The target was the hemerythrin-like domain-containing protein of Methylomonas denitrificans.

Target sequence: MSKFTWRDDYRVGNDLVDGQHEHLFKLANKVFDAQDKHALKHCLQELFRYVRKHFKDEERLMSQLSYPDYDHHLQLHNEIELKLSKIDAGFKSDQFSITALHTLMNDWLLDHILKDDRSIGEWARKRR

Starting minibinder sequence: MSKEEIKEKYKKELEEFAEEAKKQGISEKEFEEGLDYLKDSELEFMFMMYRFVAEKGNPELTEWFKRKVAREIRELLKEKQ

Co-folded model of the target and the binder:
Amino acid sequence: MSKFTWRDDYRVGNDLVDGQHEHLFKLANKVFDAQDKHALKHCLQELFRYVRKHFKDEERLMSQLSYPDYDHHLQLHNEIELKLSKIDAGFKSDQFSITALHTLMNDWLLDHILKDDRSIGEWARKRR
Amino acid sequence: MSKEEIKEKYKKELEEFAEEAKKQGISEKEFEEGLDYLKDSELEFMFMMYRFVAEKGNPELTEWFKRKVAREIRELLKEKQ
């Protein structure tokens, strides 16, 4: 049973970004399949590592395209990374927060992928 | 969904969370008050994630999750009082 259903209308029209977004949905769903606390931690670490990779790849793409809102988009990435780091630290101290995870996955990460990244795809098409 | 609709949909999970909260000294009134401080989406996510956790059949994981729920309720009560 999957929490996050990938849909084709989520595509922004750039193959790199779209492939990474689809993989992020897959990694997010693996969290719900964890069989024990160690598996849950590993799933979250894998997800967070890939989010950071995706952000770096996207920042590189934005620079290559001279994306006009680069600084604002970078700020959005930095805000999400701070929340990732907070959740990571919570596992070390046994202060894991379910509501913080919800906020990260639903309010920031998912909204970012579905809304904020769309204009990158639009800009990339214009630069072709 | 409203909070009442969420509580009805996840009634079994709600009862399990209430039982753990009672073990930790959280009164029934405090538990209901704590749930009211959560956003509807946070409450639904908490129940849904527990349902997936419980389907795995690992009591160590389910007990850990219920304890984290009770801890979050206690934190909310401290912040809002």

All structures and binding outcomes described here came from computation rather than experiment.

## Trial 1: p.Glu72Thr

Glu72, in the binder's fourth helix, lay against target Ser97 and Thr99, hydrogen-bonding to Thr99 and to the backbone of Ile98 and Thr99. The p.Glu72Thr variant was predicted to bind far less tightly than the starting design, and no reliable complex emerged. Ile98 and Thr99 begin a target helix, where exposed backbone amides suit a carboxylate; threonine, short and neutral, probably could not take over that role.

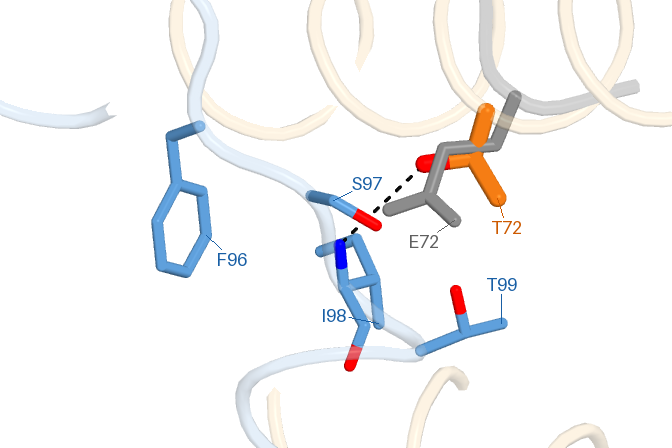
Position 72 in p.Glu72Thr beside target Ser97, Ile98 and Thr99, with the old side chain gray, the new one orange and target residues blue. In every panel, a dashed line is a polar contact in that particular model; the description keeps to bonds found in a majority of the models.

## Trial 2: p.Ala18Lys/p.Lys68Gly

Ala18, in the first helix, had no persistent target contact, whereas Lys68, in the fourth, formed a salt bridge and a backbone hydrogen bond with target Asp94. Together, the substitutions raised predicted binding greatly, and the variant became the current lead.

Lys18 remained off the interface and Gly68 only grazed target Phe96. Elsewhere, binder Ser41 gained a hydrogen bond to His102, Phe45 reached Met105, and Phe65 met Phe96. Removing the long lysine may have let the surfaces settle together, although neither substitution was tested alone.

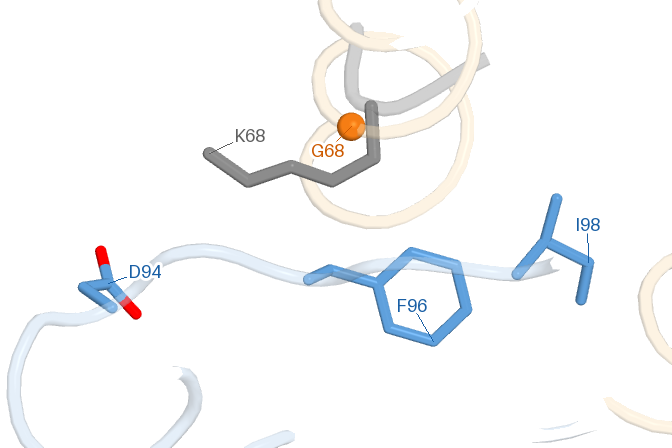
The p.Lys68Gly site with target Asp94, Phe96 and Ile98.

## Trial 3: p.Phe52Lys/p.Leu61Trp

Phe52, in the third helix, rested on target Lys3 and Phe32, and Leu61, in the fourth, on Asp36 and Lys37. This pair appeared to hurt predicted binding and was not retained.

Lys52 stayed against Phe32 and formed a salt bridge with target Asp33. Trp61 spread across Gln35 to Lys37 and Leu40, hydrogen-bonding to the backbone of Ala34 and Gln35. However, binder Phe45 lost Met105, Lys56 lost its packing against Asp33, and Asn58 lost its bond to the Gln35 backbone, which may have outweighed the gains.

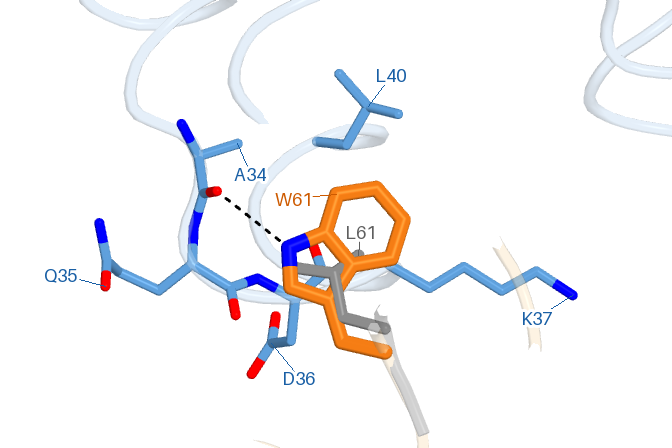
The p.Leu61Trp site with target Ala34, Gln35, Asp36, Lys37 and Leu40.

## Trial 4: p.Leu61Trp

Leu61, the neighbor of target Asp36 and Lys37, was next replaced alone. The predicted consequence was greatly weakened binding, and the current lead stood.

Trp61 covered Ala34 through Lys37 and Leu40, but binder Phe45, Met49 and Lys56 lost their packing against Met105, Leu101 and Asp33, respectively. In this background, the bulky indole may have been accommodated at the expense of the third helix's fit.

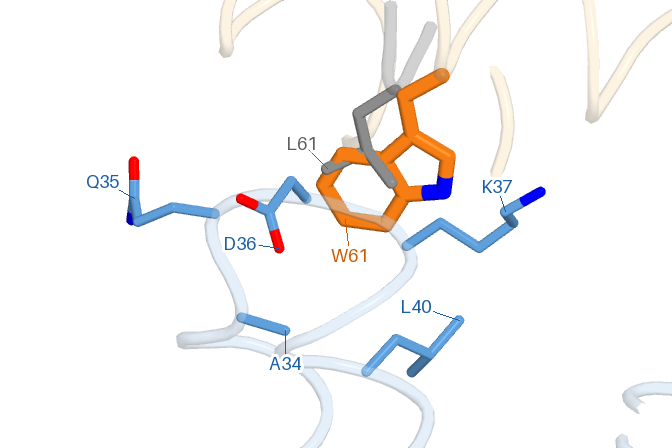
The single substitution p.Leu61Trp beside target Ala34 through Lys37 and Leu40.

## Trial 5: p.Arg71Ser/p.Glu72Phe

In the current lead, Arg71 hydrogen-bonded to the backbone of target Phe96, while Glu72 bonded to Ser97, Thr99 and the backbone of Ile98 and Thr99. The double variant ranked far lower for predicted binding and yielded no dependable pose. Serine probably lacked arginine's reach, and a phenyl ring could not replace the carboxylate's hydrogen bonds. The loss at position 72 might have sufficed, given trial 1.

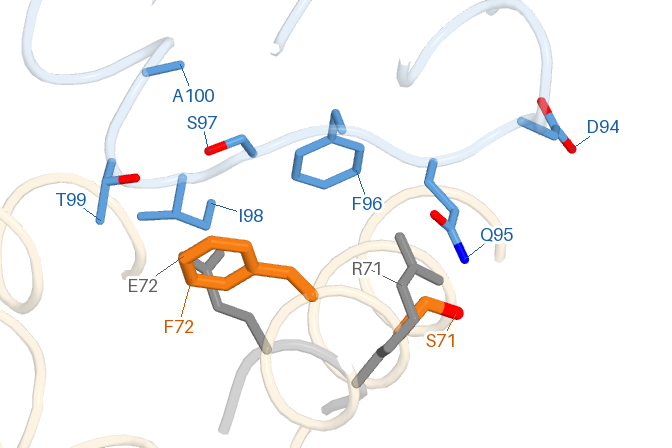
The p.Arg71Ser/p.Glu72Phe sites beside target residues Asp94 through Ala100.

## Trial 6: p.Ser41Tyr/p.Phe45Ile

Both positions lay in the third helix: Ser41 hydrogen-bonded to target His102, and Phe45 sat among Phe32, Ile98, Leu101, His102 and Met105. The variant's interface was predicted to bind far worse, with no trustworthy placement on the target. Tyrosine may have crowded His102, while β-branched isoleucine may have fitted poorly into the largely hydrophobic site of the ring.

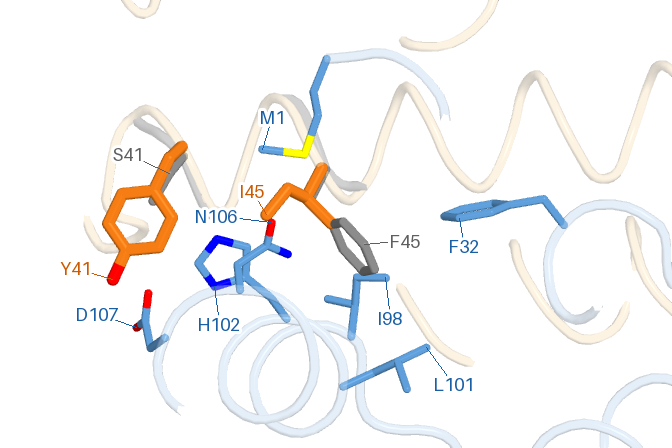
The p.Ser41Tyr/p.Phe45Ile variant superimposed on the earlier design's pose, near target Phe32, Ile98, Leu101 and His102.

## Trial 7: p.Phe45Leu

This trial altered only Phe45, within its cluster of target Phe32, Ile98, Leu101, His102 and Met105. The complex was predicted to be far weaker than that of the current lead, and its arrangement was uncertain. Because leucine preserved hydrophobicity, the result suggested that the site also required the size and flat shape of a phenyl ring.

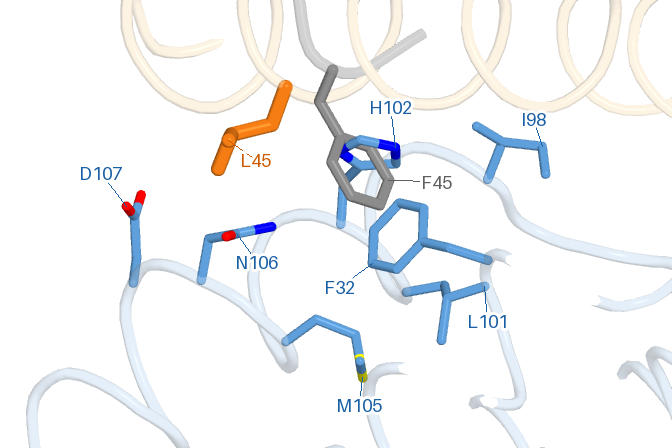
The p.Phe45Leu site among target Phe32, Ile98, Leu101, His102 and Met105.

## Trial 8: p.Ser41Leu/p.Phe45Gln

Ser41, bonded to target His102, and Phe45, on the adjoining hydrophobic patch, were again replaced together. With these substitutions, predicted binding fell steeply, and no convincing complex formed. Leucine offered no hydroxyl to His102, and glutamine would have placed a polar amide against Ile98 and Leu101. Either could have contributed.

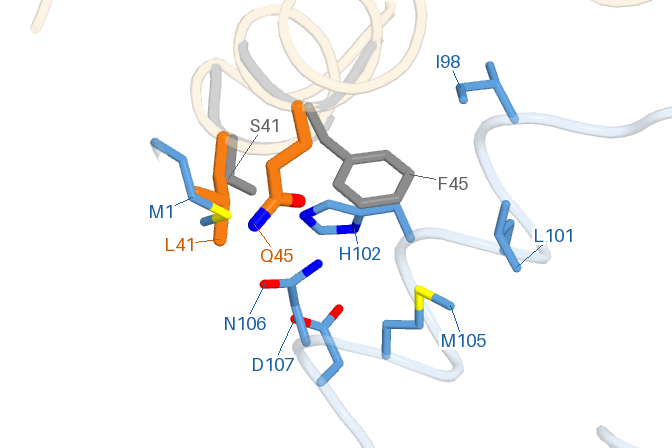
The p.Ser41Leu/p.Phe45Gln variant overlaid on the earlier design's pose, near target Ile98, Leu101, His102 and Met105.

## Trial 9: p.Tyr10Leu/p.Phe45Trp

Tyr10, in the first helix, had no lasting contact with the target, while Phe45 bridged target Phe32 and the helix carrying Leu101. The combination appeared very damaging to predicted binding, leaving the pose unresolved. Tryptophan kept aromatic character but may have been too large for a site matched to phenylalanine. An effect of Leu10 on the binder's own fold could not be excluded.

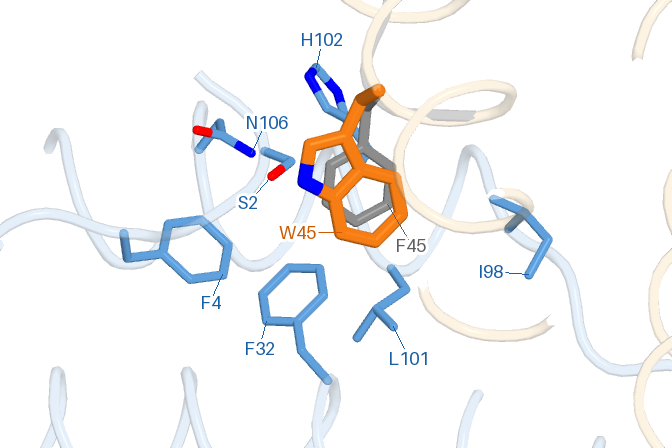
The p.Phe45Trp site with target Phe32, Ile98, Leu101 and His102.

## Trial 10: p.Glu42Ala/p.Glu44Lys

In the third helix, Glu42 lay against target Thr99 and His102, and Glu44 had no stable target partner. The substitutions resulted in much weaker predicted binding and were discarded.

Ala42 kept His102 but no longer reached Thr99, and Lys44 found no partner. Binder Met48 lost Phe32, although Glu72 gained packing against Ile98. Reduced coverage of Thr99 or the shift toward positive charge may have mattered, but these modest contact changes did not fully explain the decline.

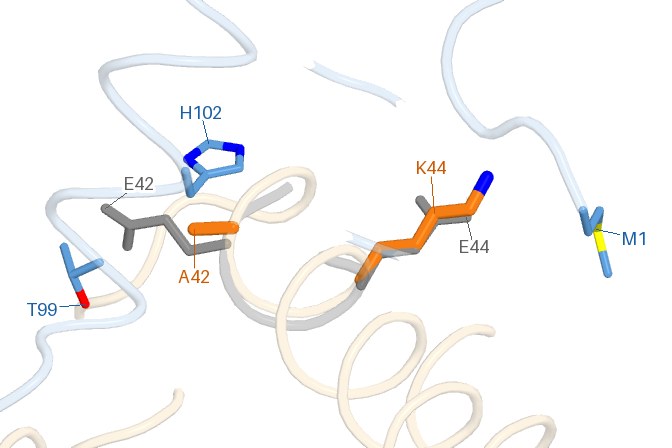
The p.Glu42Ala/p.Glu44Lys sites with target Met1, Thr99 and His102.

## Trial 11: p.Glu44Trp/p.Trp64Thr

Glu44 lay outside the contact surface, whereas Trp64, in the fourth helix, packed against target Lys37, Leu40, Phe91 and Phe96 and hydrogen-bonded to Asp94. The variant ranked far below the current lead in predicted binding and could not be placed reliably. Threonine probably left most of the indole's hydrophobic site empty, although the contribution of Trp44 was not separated.

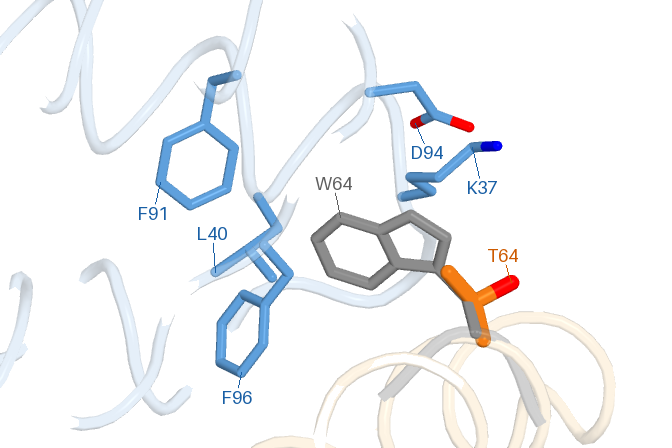
The p.Trp64Thr site, with the variant superimposed on the earlier design's pose, near target Lys37, Leu40, Phe91, Asp94 and Phe96.

## Trial 12: p.Phe52Lys

Phe52, which contacted target Lys3 and Phe32, was now replaced alone. The resulting interface was predicted to bind worse, and the substitution was dropped.

Lys52 touched only Phe32, without the salt bridge seen in trial 3. A flexible, charged chain probably covered this aromatic target residue less effectively than another ring did.

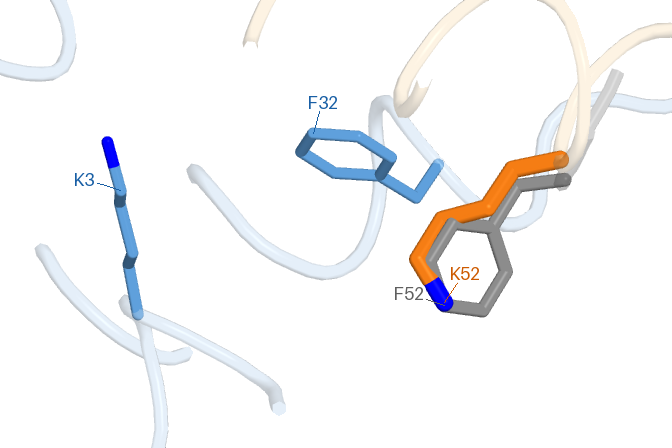
The p.Phe52Lys site with target Lys3 and Phe32.

## Trial 13: p.Met49Phe/p.Leu61Trp

Met49, in the third helix, packed against target Phe32 and Leu101, and Leu61 against Asp36 and Lys37. This variant was predicted to bind more tightly and became the current lead.

Phe49 contacted Val31, Phe32 and Ile98. Trp61 hydrogen-bonded to the Ala34 backbone and covered Gln35 to Lys37 and Leu40. Binder Phe45, Trp64 and Phe65 lost Met105, Leu40 and Phe96, respectively. Since Trp61 alone had been unfavorable, Phe49 made the difference, perhaps by filling the hydrophobic patch in a way that accommodated the indole. Whether it would have helped without Trp61 was not tested.

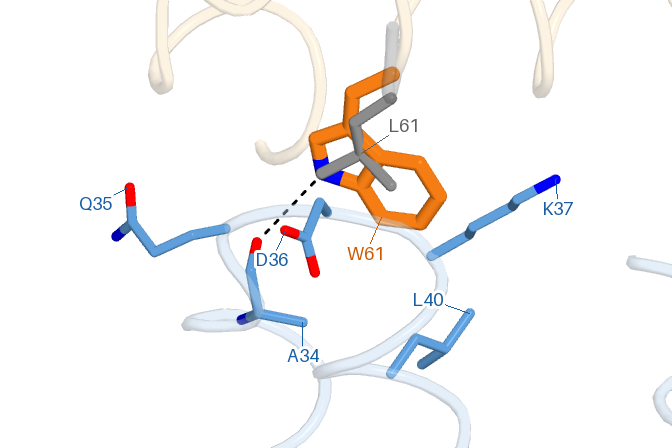
The p.Leu61Trp site of the double variant, with target Ala34 through Lys37 and Leu40.

## Trial 14: p.Leu38Asp/p.Arg71Ile

Leu38, in a binder loop, only brushed target Thr99, while Arg71 lay along Gln95 and hydrogen-bonded to the Phe96 backbone. When both were replaced, predicted binding dropped sharply, and no credible pose remained. Isoleucine could not supply arginine's hydrogen bond, and aspartate may have disturbed the loop preceding the third helix; the two effects were not distinguished.

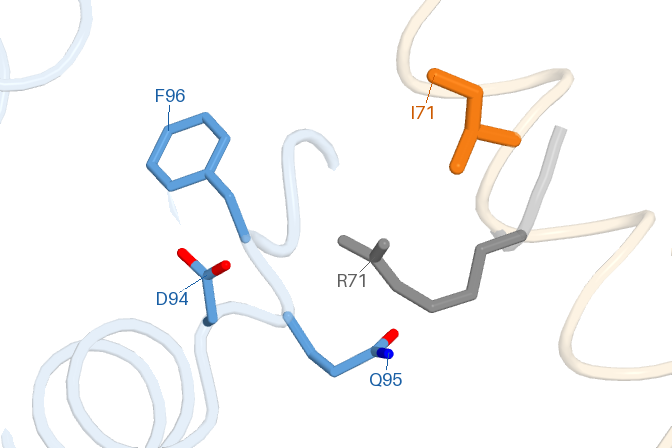
The p.Arg71Ile site with target Asp94, Gln95 and Phe96.

## Trial 15: p.Phe52Lys

This substitution was repeated in the lead carrying Phe49 and Trp61, where Phe52 touched target Met1 and Phe32. It appeared to hurt predicted binding severely and was not kept.

Lys52 retained Phe32 and formed a salt bridge with Asp33. Binder Trp61 gained a bond to the Gln35 backbone and Trp64 regained Leu40, but Phe49 lost Val31, Ser41 lost a backbone hydrogen bond with His102, and Lys56 lost its bond to the Phe32 backbone. An exposed salt bridge seemingly could not compensate for the missing ring.

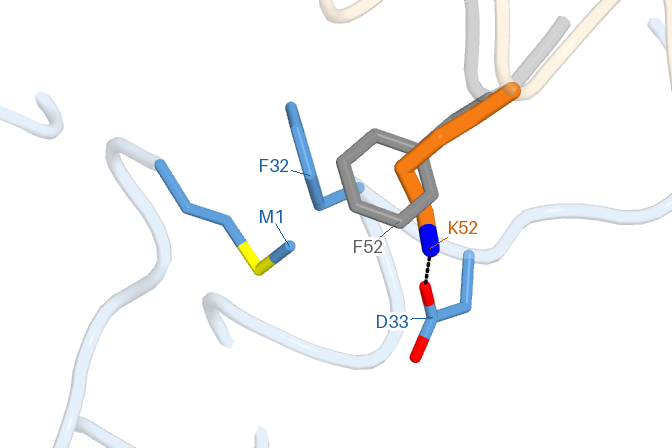
The p.Phe52Lys site with target Met1, Phe32 and Asp33.

## Trial 16: p.Gly68Gln

Gly68, in the fourth helix, made no sustained contact with the target. The predicted effect of p.Gly68Gln was strengthened binding, and the substitution was carried forward.

Gln68 hydrogen-bonded to the backbone of target Phe96. Binder Phe49 exchanged Ile98 for Phe96, Trp61 added packing against Ala34, and Trp64 recovered Leu40. Glutamine favors a helix more than glycine does, and its neutral amide may have suited this target loop better than the original lysine's reach toward Asp94.

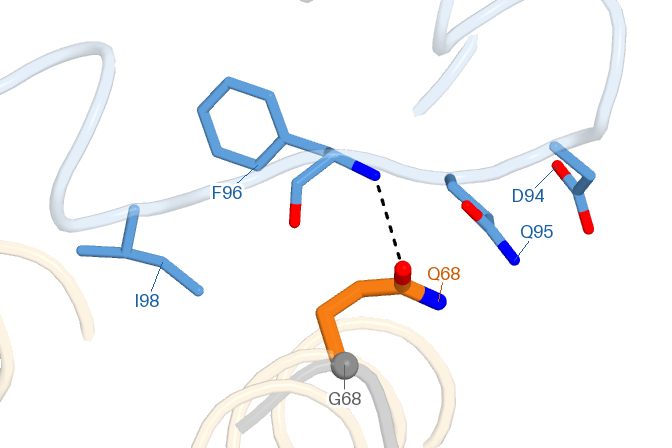
The p.Gly68Gln site with target Asp94, Gln95, Phe96 and Ile98.

## The final design and the target's preferences

The best design, p.Ala18Lys/p.Met49Phe/p.Leu61Trp/p.Lys68Gln relative to the start, had a confidently modelled interface and far better predicted binding than the starting minibinder.

Final sequence: MSKEEIKEKYKKELEEFKEEAKKQGISEKEFEEGLDYLKDSELEFMFMFYRFVAEKGNPEWTEWFKRQVAREIRELLKEKQ

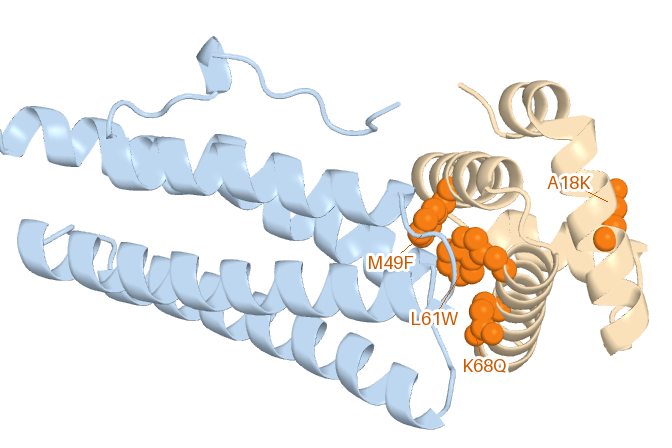
The whole final complex, with the target pale blue, the binder pale orange and side chains differing from the start shown as orange spheres.

The predictions favored an aromatic center on the binder's third helix: Phe45 against target Phe32, Ile98, Leu101 and His102, Phe49 against Val31, Phe32, Phe96 and Leu101, and Phe52 over Phe32. On the fourth helix, they favored Trp64 against Leu40, Phe91 and Phe96, and accepted Trp61 along Ala34 to Lys37 only in company with Phe49.

Around this center, the favored polar residues largely engaged the target's backbone, with Gln68 and Arg71 bonding to Phe96 and the Glu72 carboxylate to Ile98 and Thr99. Ser41 and Glu42 lay beside target His102, although the evidence for these, as for Trp64 and Arg71, came only from paired substitutions.

The predictions argued against replacing Phe45, even with another hydrophobic residue, against giving up the carboxylate at position 72, and against trading Phe52 for lysine. They also discouraged judging a substitution by its own new contacts, since added salt bridges and broader packing sometimes accompanied a poorer predicted fit overall.